The starting design was an antibody Fv directed against a DUF1488 domain-containing protein from Herbaspirillum, with loops from both of its chains resting on the target's strands and neighbouring loops. All structures and binding outcomes described here came from computational prediction, not from laboratory measurement. Residues are numbered sequentially along each chain, without an antibody numbering scheme.

Target sequence: MDIEVMGQYEIVLEAFSNLSNTGWMPFVTIYRGRSSSRRSICVVQRQRVETNLPAHSREQAIEAARAFAAQRIGNGRL

Starting design: VH: EVQLVESGGGLVQPGGSLRLSCAASGFTFSSYFMNWVRQAPGKGLEWVSYILPSGRFTYYADSVKGRFTISRDNAKNSLYLQMNSLRAEDTAVYYCARLGGSEGSSSYPYYLDYWGQGTLVTVSS VL: DIVMTQSPLSLPVTPGEPASISCRSSQSYDDSDLYLFLDWYLQKPGQSPQLLIYLASNRASGVPDRFSGSGSGTDFTLKISRVEAEDVGVYYCMQSLRGRTFGQGTRLEIK

Folding the sequences together gives this model.
């Protein structure tokens, strides 16, 4: 898994190979930190990122999950 | 060699407080989720809490939420559990455990790959 | 909260015979992905727990091939093809899809 910081958010990016080993499934979890607290809240529970085609590599799946997170954070659609 | 050593257990009265520590060595501590798992005497395993590598995000079992605080000091390779408002049902051996496992293919850290030996907390009047 | 229910809770086995342990989830939504987050642990007498199986079916490093895991949806199974004396202990399934929840444990004993 990859953990990245986007402003006040931390995102957890995960990828699993499918049962047929023909592609990779991206997953994302998004947490929002509060500036005055050591606790954060989960604003997007772990979910599969839907893609038109399965990713061909782990790196492509992670990139798809990252792109999903960036779009949700940038659009405020959390 | 990966090592996790818990300490700070003991006897405490109901309503009391206790702070557990876990000393980590043999791996890059700051790169891993860390967990506390407990086991009441003669009972099964109960997951208690985890903390992200950065220390900024935490998650708790409903049974301890609001009473326990997990924290870490990455400079000291140490994990902590502050336990407040202790109850008899918190009596258990407390394990620290690393969320890890880098396998070459599809597996990623969803399992507790290394566990300490545990420290006993007894809450009794 | 996802509740994991194991059966049997006690499993006496003759050495050399097979053993089978069931783990079942209480929740149905998102459970098509539960196998990605389903692990098995063994706690031998007097020891800390150790990982056996991850991703429902993958053996951890050093785990003998007589151990196998299977299942999908809400139903998972751990099998030991031929039980040995060193397999005595308590077996736990754990899910980590939403939070982390152990099953109650299955105590395997030599009879």
């Amino acid at each position: 898994m990859d953990i990245e910081v986007m402003g006040q958010y931390e995102i957890v990016l995960e990828a699993f190979s499918n049962l047929s080993n023909t592609g990779w499934m991206p997953f994302v979890t998004i947490y929002r930190g509060r500036s005055s607290s050591r606790r954060s809240i989960c604003v997007v529970q772990r979910q599969r990122v839907e893609t038109n085609l399965p990713a061909h590599s782990r790196e492509q799946a992670i990139e798809a999950a990252r792109a999903f997170a960036a779009q949700r954070i940038g659009n405020g659609r959390l | 060699e990966v090592q996790l050593v818990e300490s700070g257990g003991g006897l405490v009265q109901p309503g009391g407080s206790l702070r557990l520590s876990c000393a980590a060595s043999g791996f890059t501590f700051s790169s891993y989720f860390m967990n506390w798992v407990r086991q009441a005497p003669g009972k099964g395993l109960e997951w208690v809490s985890y903390i992200l590598p950065s220390g900024r995000f935490t998650y708790y079992a409903d049974s301890v939420k609001g009473r326990f605080t997990i924290s870490r000091d990455n400079a000291k390779n140490s994990l902590y559990l502050q336990m407040n408002s202790l109850r008899a049902e918190d009596t258990a051996v407390y394990y620290c455990a690393r969320l890890g496992g880098s396998e070459g293919s599809s597996s990623y850290p969803y399992y507790l790959d290394y566990w300490g030996q545990g420290t006993l907390v007894t809450v009794s009047s | 909260d996802i509740v994991m229910t194991q059966s049997p809770l006690s499993l006496p086995v003759t050495p050399g015979e097979p053993a089978s342990i069931s783990c079942r989830s209480s929740q149905s939504y998102d459970d098509s992905d539960l196998y990605l987050f389903l692990d098995w642990y063994l706690q031998k007498p007097g020891q800390s727990p150790q990982l056996l199986i991850y991703l429902a079916s993958n053996r951890a490093s050093g785990v003998p091939d007589r151990f196998s895991g299977s299942g999908s949806g809400t139903d998972f199974t751990l099998k030991i093809s031929r039980v040995e004396a060193e397999d005595v202990g308590v077996y736990y399934c754990m899910q980590s899809l939403r939070g982390r929840t152990f099953g109650q444990g299955t105590r395997l004993e030599i009879k």

In CDR-H2, heavy-chain Y50, L52, S54 and F57 gathered around target E10, Y31 and S40. In CDR-H3, heavy-chain Y110 lay against target M1, E14 and F16. Light-chain L36 and F37 covered target F16 and F27, while the CDR-L3 backbone hydrogen-bonded to target R46. This design was the first reference, the best design so far, from which each variant was made and against which it was judged.

With heavy-chain F57L and P109L and light-chain R98Q, predicted binding weakened. Heavy-chain F57 had rested on target Y31 and S40, and light-chain R98 on target Q45, whereas heavy-chain P109 had no stable partner. The variant could not be placed reliably, so its new contacts were unknown.

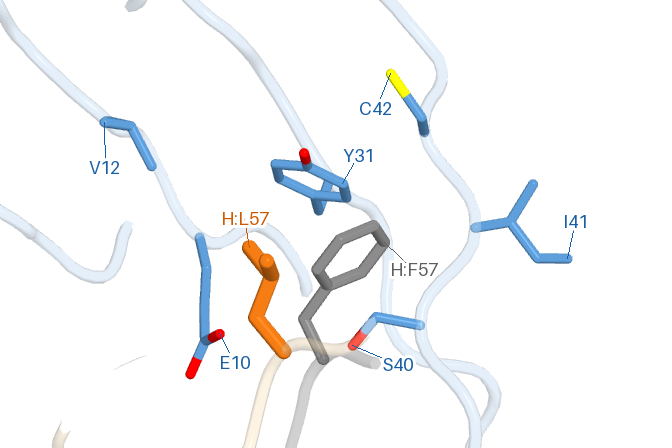
Heavy-chain F57L near target E10, Y31 and S40, with the old side chain gray, the new one orange and target residues blue. Throughout, dashed lines are the polar contacts of just the one model drawn; some don't hold up in repeat predictions, and the text doesn't count them.

When heavy-chain P53M and F57V and light-chain F37P were introduced, the binder was predicted to bind worse. Its position became uncertain. Heavy-chain P53 had touched target I3, and light-chain F37 had spanned target F16, F27 and R46. Moving prolines into and out of loops may have altered their shapes.

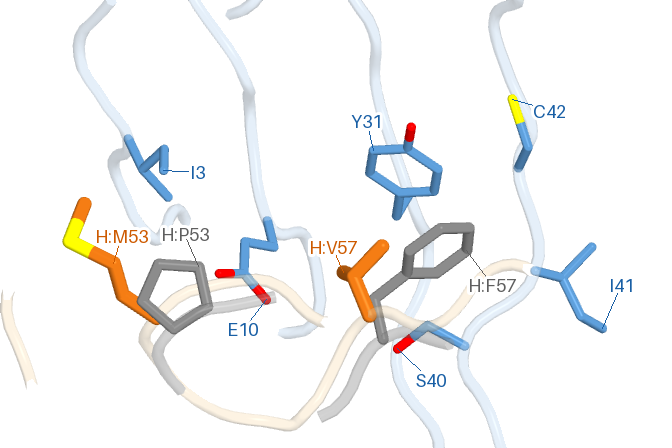
Heavy-chain F57V and P53M near target I3, E10, Y31 and S40.

The variant with heavy-chain Y108N and P109I and light-chain D33H behaved in the model much like the reference. Heavy-chain Y108 had only grazed target M1, but asparagine hydrogen-bonded to target R58 and the A15 backbone. Heavy-chain I109 found no partner. Light-chain H33 lay against target F27 and R48, giving up the aspartate's salt bridge, and light-chain L97 lost its bond to target R46. Gains and losses may have cancelled, and the changes were not kept.

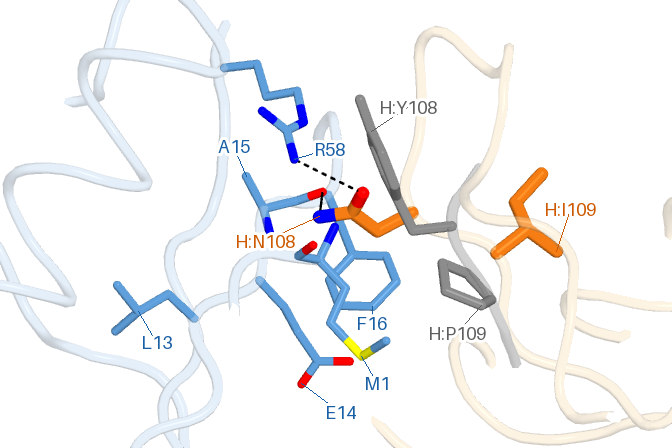
Heavy-chain Y108N and P109I near target M1, A15 and R58.

With heavy-chain P53V and Y110F and light-chain Y35W, computed binding declined. No dependable arrangement emerged. Phenylalanine lacked the hydroxyl through which heavy-chain Y110 had bonded to target E14, although the altered residues facing target I3 and L19 could equally have been responsible.

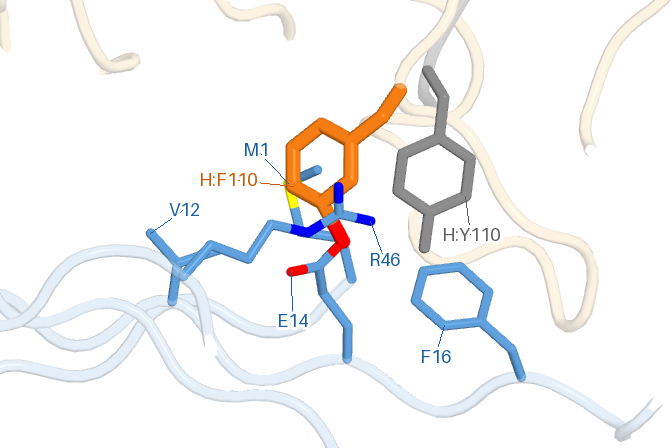
Heavy-chain Y110F near target E14, F16 and R46.

Once heavy-chain F33I, L52F and P109Q were made, the binder was expected to hold the target less well. The model settled on no clear complex. Heavy-chain F33 had covered target M1 and I3, and heavy-chain L52 had fitted against target E10 and Y31, where a ring may have been too bulky.

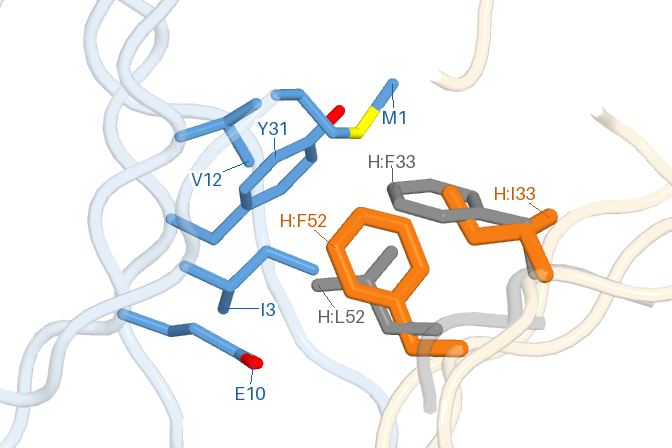
Heavy-chain L52F and F33I near target M1, I3, E10 and Y31.

The variant carrying heavy-chain S54A and F57H and light-chain F37Y was a poorer binder in prediction. Alanine could not reproduce the serine's hydrogen bond to target E10, and both aromatic contacts had been altered as well. Without a trustworthy structure, these effects could not be separated.

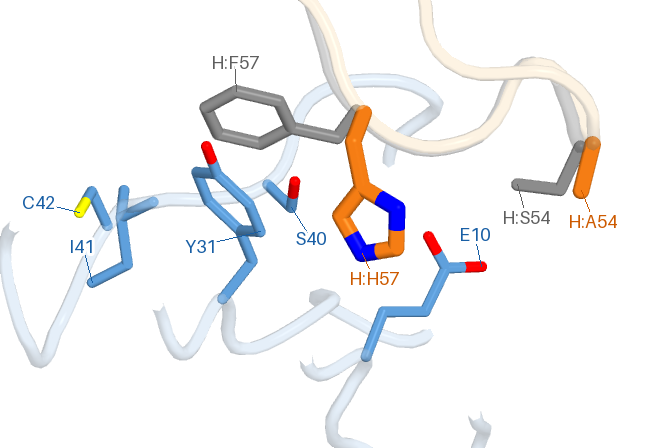
Heavy-chain F57H and S54A near target E10, Y31 and S40, with the variant laid onto the earlier design's pose.

With heavy-chain S106I and light-chain F37L and R98F, modelled binding fell. The three original residues had touched target W24, the F16 and F27 patch, and Q45, respectively. The variant's placement was doubtful, but leucine may have covered that aromatic patch less fully than phenylalanine.

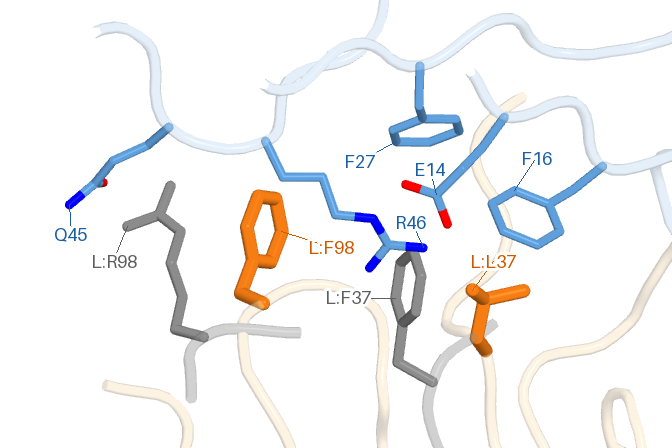
Light-chain F37L and R98F near target F16, F27, Q45 and R46.

When heavy-chain G55W and Y108D and light-chain D33E were combined, the binder was predicted to bind less well. Again its orientation was unresolved. Glutamate preserved the charge that had paired with target R48, while heavy-chain G55 and Y108 had made little or no contact. The old contacts thus explained little, though tryptophan may have strained a turn suited to glycine.

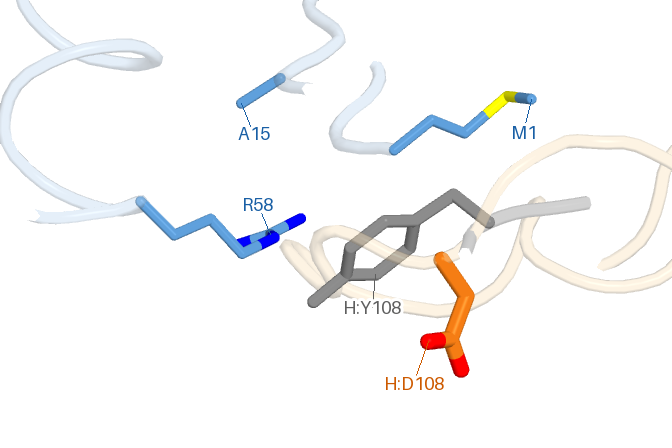
Heavy-chain Y108D near target M1, A15 and R58, with the variant laid onto the earlier design's pose.

The variant with heavy-chain G101R, Y108S and Y110N behaved as an improved binder in the model. Heavy-chain S108 settled against target E14 and F16 and hydrogen-bonded to the A15 backbone. Heavy-chain N110 gave up the tyrosine's packing but bonded to both target E14 and R46, as an amide that donates and accepts hydrogen bonds can. Heavy-chain S107 also reached target F16 and the S17 backbone, while heavy-chain R101 had no steady contact. Smaller polar residues apparently let the loop approach the strand. This variant became the reference.

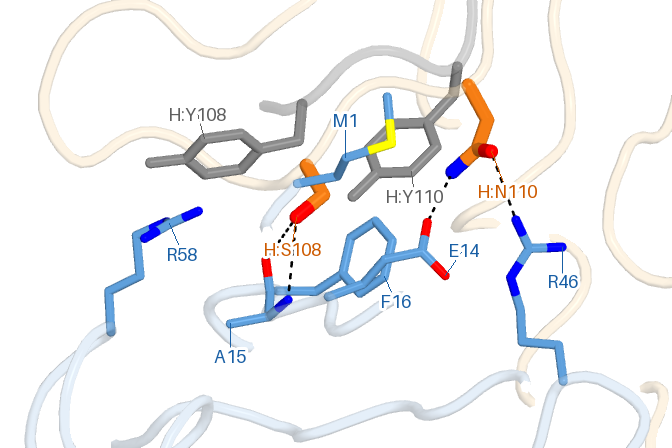
Heavy-chain Y108S and Y110N near target E14, A15, F16 and R46.

With heavy-chain F33L, F57S and S106G, predicted binding improved greatly. Heavy-chain S57 still touched target Y31 and now hydrogen-bonded to target E10 and S40, which suggested that this site rewarded a small hydroxyl-bearing residue. Heavy-chain L33 withdrew from target I3 and V12, and heavy-chain L52 took up those contacts. Heavy-chain R56 reached target V5, and the backbone of heavy-chain G106 bonded to target R58. All three changes passed into the new reference, their shares of the gain unresolved.

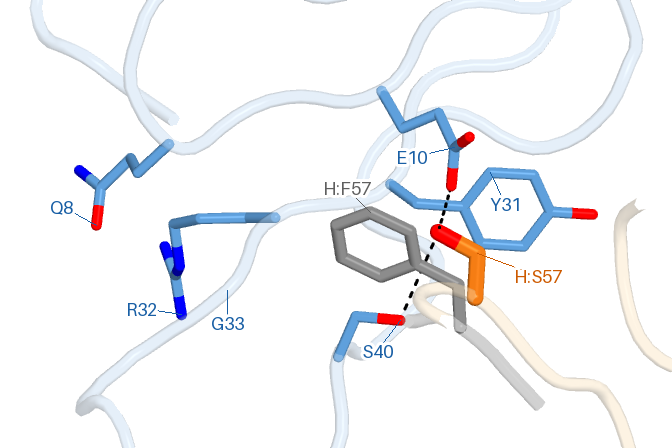
Heavy-chain F57S near target E10, Y31 and S40.

When heavy-chain S57F, S108R and P109L were introduced, the binder was expected to bind far worse. The restored phenylalanine touched a broad surface, including target Y9, R32 and G33, but lost the serine's hydrogen bonds. Heavy-chain R108 abandoned the target strand at A15, and heavy-chain L109 had no lasting contact. The loss of close polar pairing in two loops offered a plausible explanation.

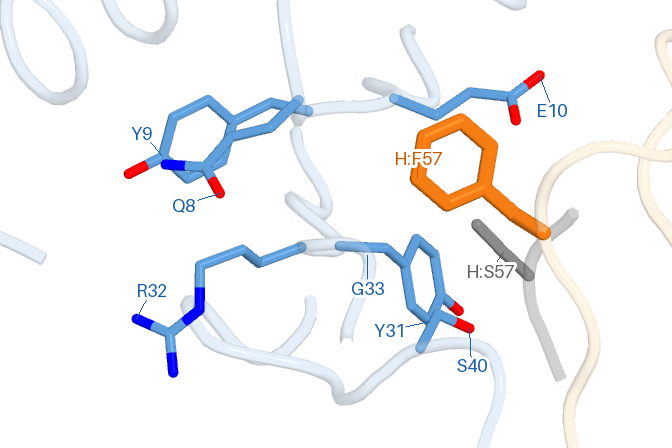
Heavy-chain S57F near target Y9, E10, R32, G33 and S40.

The variant with heavy-chain L52I and S108G and light-chain F37M was severely compromised in prediction. It could not be positioned with any certainty. Heavy-chain L52 had nestled among target I3, E10, V12 and Y31, where isoleucine's different branching may have fitted poorly. The serine side chain near target A15 and the ring over target F16 and F27 had also gone.

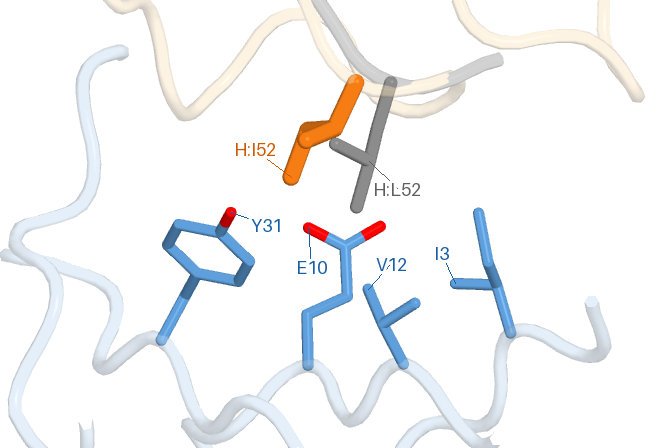
Heavy-chain L52I near target I3, E10, V12 and Y31.

With heavy-chain G100H and G106S and light-chain D33Y, computed binding strengthened. Light-chain Y33 lay against target F27 and R48, exchanging a salt bridge for the broad face of a ring. Histidine had made similar contacts without a net gain, so tyrosine's size or the accompanying changes may have mattered. Heavy-chain H100 had no steady partner, and the return to serine at 106 gave up the bond to target R58. Elsewhere, heavy-chain Y59 bonded to target Q45 and heavy-chain Y60 met target R39, while heavy-chain L52 left target V12. This variant became the reference.

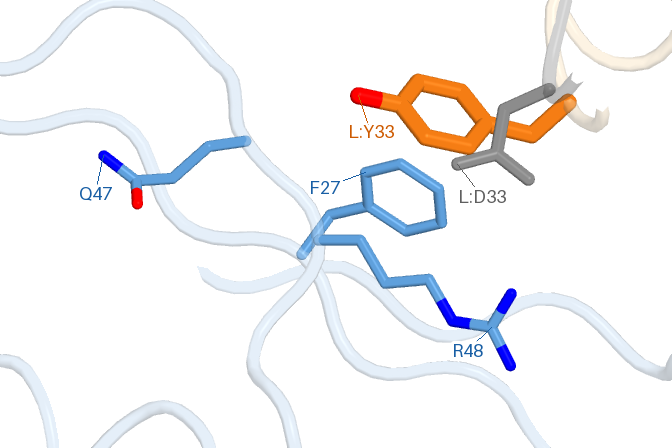
Light-chain D33Y near target F27, Q47 and R48.

Once heavy-chain R56E and L99F and light-chain F37Y were made, the binder was predicted to bind much less well. Heavy-chain E56 formed a salt bridge with target R34 but left target V5 and S40, and heavy-chain S57 lost its bond to target S40. Heavy-chain F99 pressed more fully on target M1. Light-chain Y37 bonded to target E14 and R46 but no longer covered F27. The new polar contacts apparently came at the expense of the existing fit.

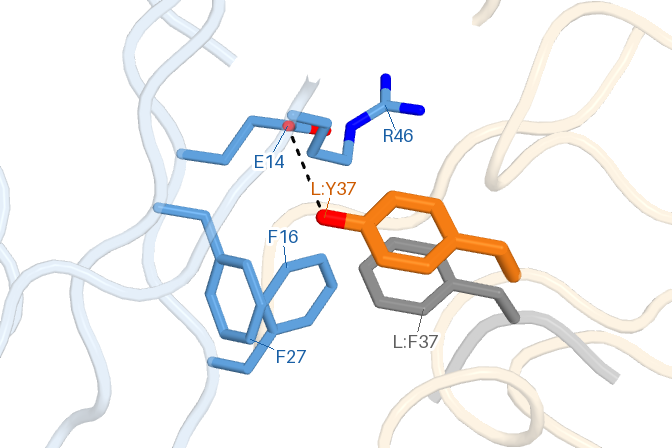
Light-chain F37Y near target E14, F16, F27 and R46.

The variant with heavy-chain S106Y, P109G and N110G behaved as a weaker binder in the model. Heavy-chain Y106 engaged target M1 and D2, away from the serine's faint contacts with W24 and R58. Heavy-chain G109 only brushed the target, and heavy-chain G110 lost the bonds to target E14 and R46. That loss, together with the flexibility of adjacent glycines, may have loosened CDR-H3.

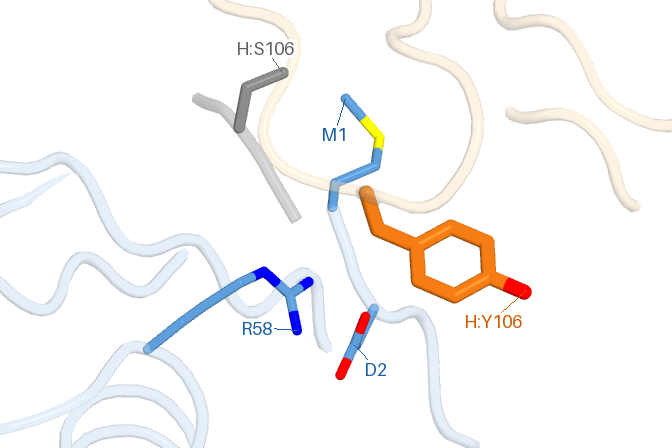
Heavy-chain S106Y near target M1, D2 and R58, with the old binder laid onto the new pose.

With heavy-chain S106E and light-chain Y35L and L97E, predicted binding dropped sharply. Heavy-chain E106 remained at the fringe of the interface, and light-chain L35 still touched target L19. Light-chain E97 lost the leucine's packing and backbone bond to target R46, forming no salt bridge despite its opposite charge. Heavy-chain Y59 also released target Q45. These losses may have contributed, but only partly explained so large a fall.

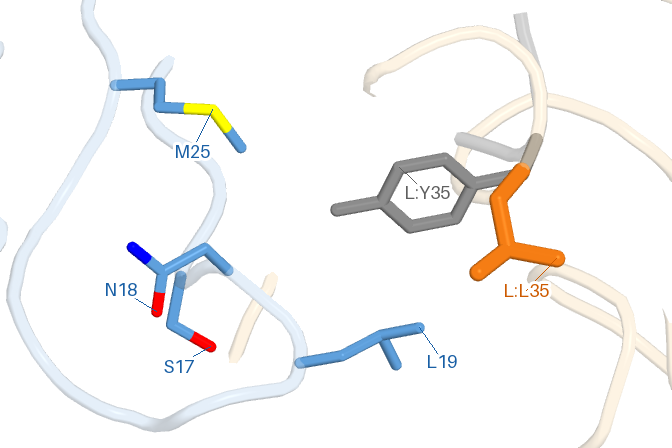
Light-chain Y35L near target N18, L19 and M25.

When heavy-chain S57F and P109L and light-chain L36Y were combined, the binder was expected to bind far worse. Phenylalanine again spread across the target without the bonds to E10 and S40, and heavy-chain L109 had no steady contact. Light-chain Y36 bonded to the backbone of target L19 but left F27. Both returns to phenylalanine had included heavy-chain P109L, so the case for serine was consistent but never isolated.

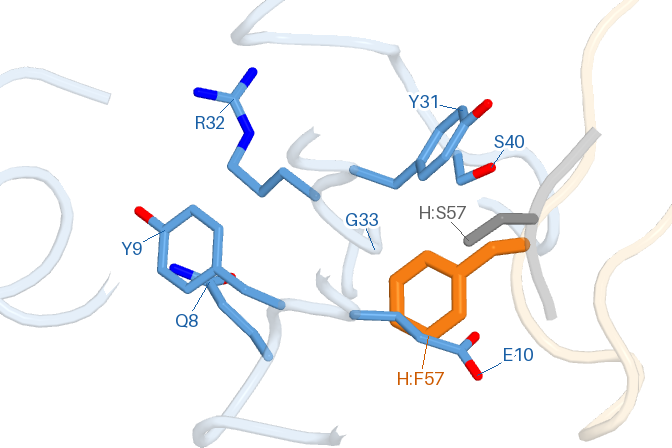
Heavy-chain S57F near target E10, Y31, G33 and S40.

The best design overall was the last reference, which carried heavy-chain F33L, F57S, G100H, G101R, Y108S and Y110N and light-chain D33Y. Its interface was modelled with confidence, and it was predicted to bind far better than the starting design.

Final design: VH: EVQLVESGGGLVQPGGSLRLSCAASGFTFSSYLMNWVRQAPGKGLEWVSYILPSGRSTYYADSVKGRFTISRDNAKNSLYLQMNSLRAEDTAVYYCARLHRSEGSSSSPNYLDYWGQGTLVTVSS VL: DIVMTQSPLSLPVTPGEPASISCRSSQSYDDSYLYLFLDWYLQKPGQSPQLLIYLASNRASGVPDRFSGSGSGTDFTLKISRVEAEDVGVYYCMQSLRGRTFGQGTRLEIK

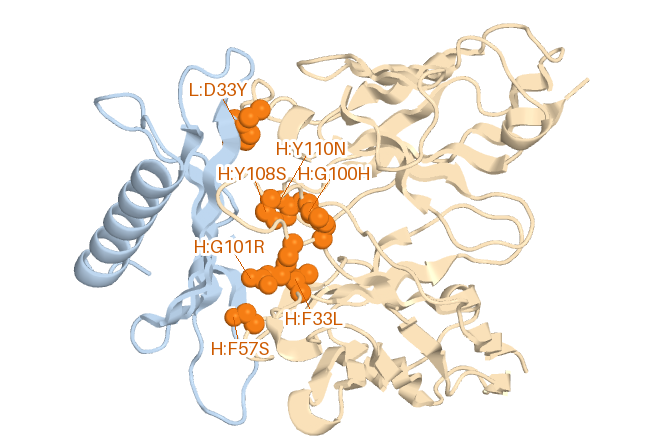
The whole final complex, with the target pale blue, the binder pale orange and side chains that differ from the start as orange spheres.

The predictions favored small polar side chains where the heavy chain met the target's strands. Heavy-chain S54 and S57 served target E10 and S40, beside a leucine at heavy-chain 52 that fitted against target I3 and Y31. Heavy-chain N110 linked target E14 and R46. Serine was also favored at heavy-chain 108, although in the final complex it was heavy-chain S107 that bonded to the target backbone at A15 and S17. The patch formed by target F16, M25 and F27 suited hydrophobic cover from light-chain L36 and F37, with light-chain Y33 extending to target R48 and light-chain L97 holding target R46.

The predictions disfavored variants that replaced light-chain F37 or heavy-chain L52, restored a ring at heavy-chain 57, or traded established contacts for new charges. Because changes always came in groups, these preferences remained inferences, but a larger contact area alone was no assurance of better predicted binding.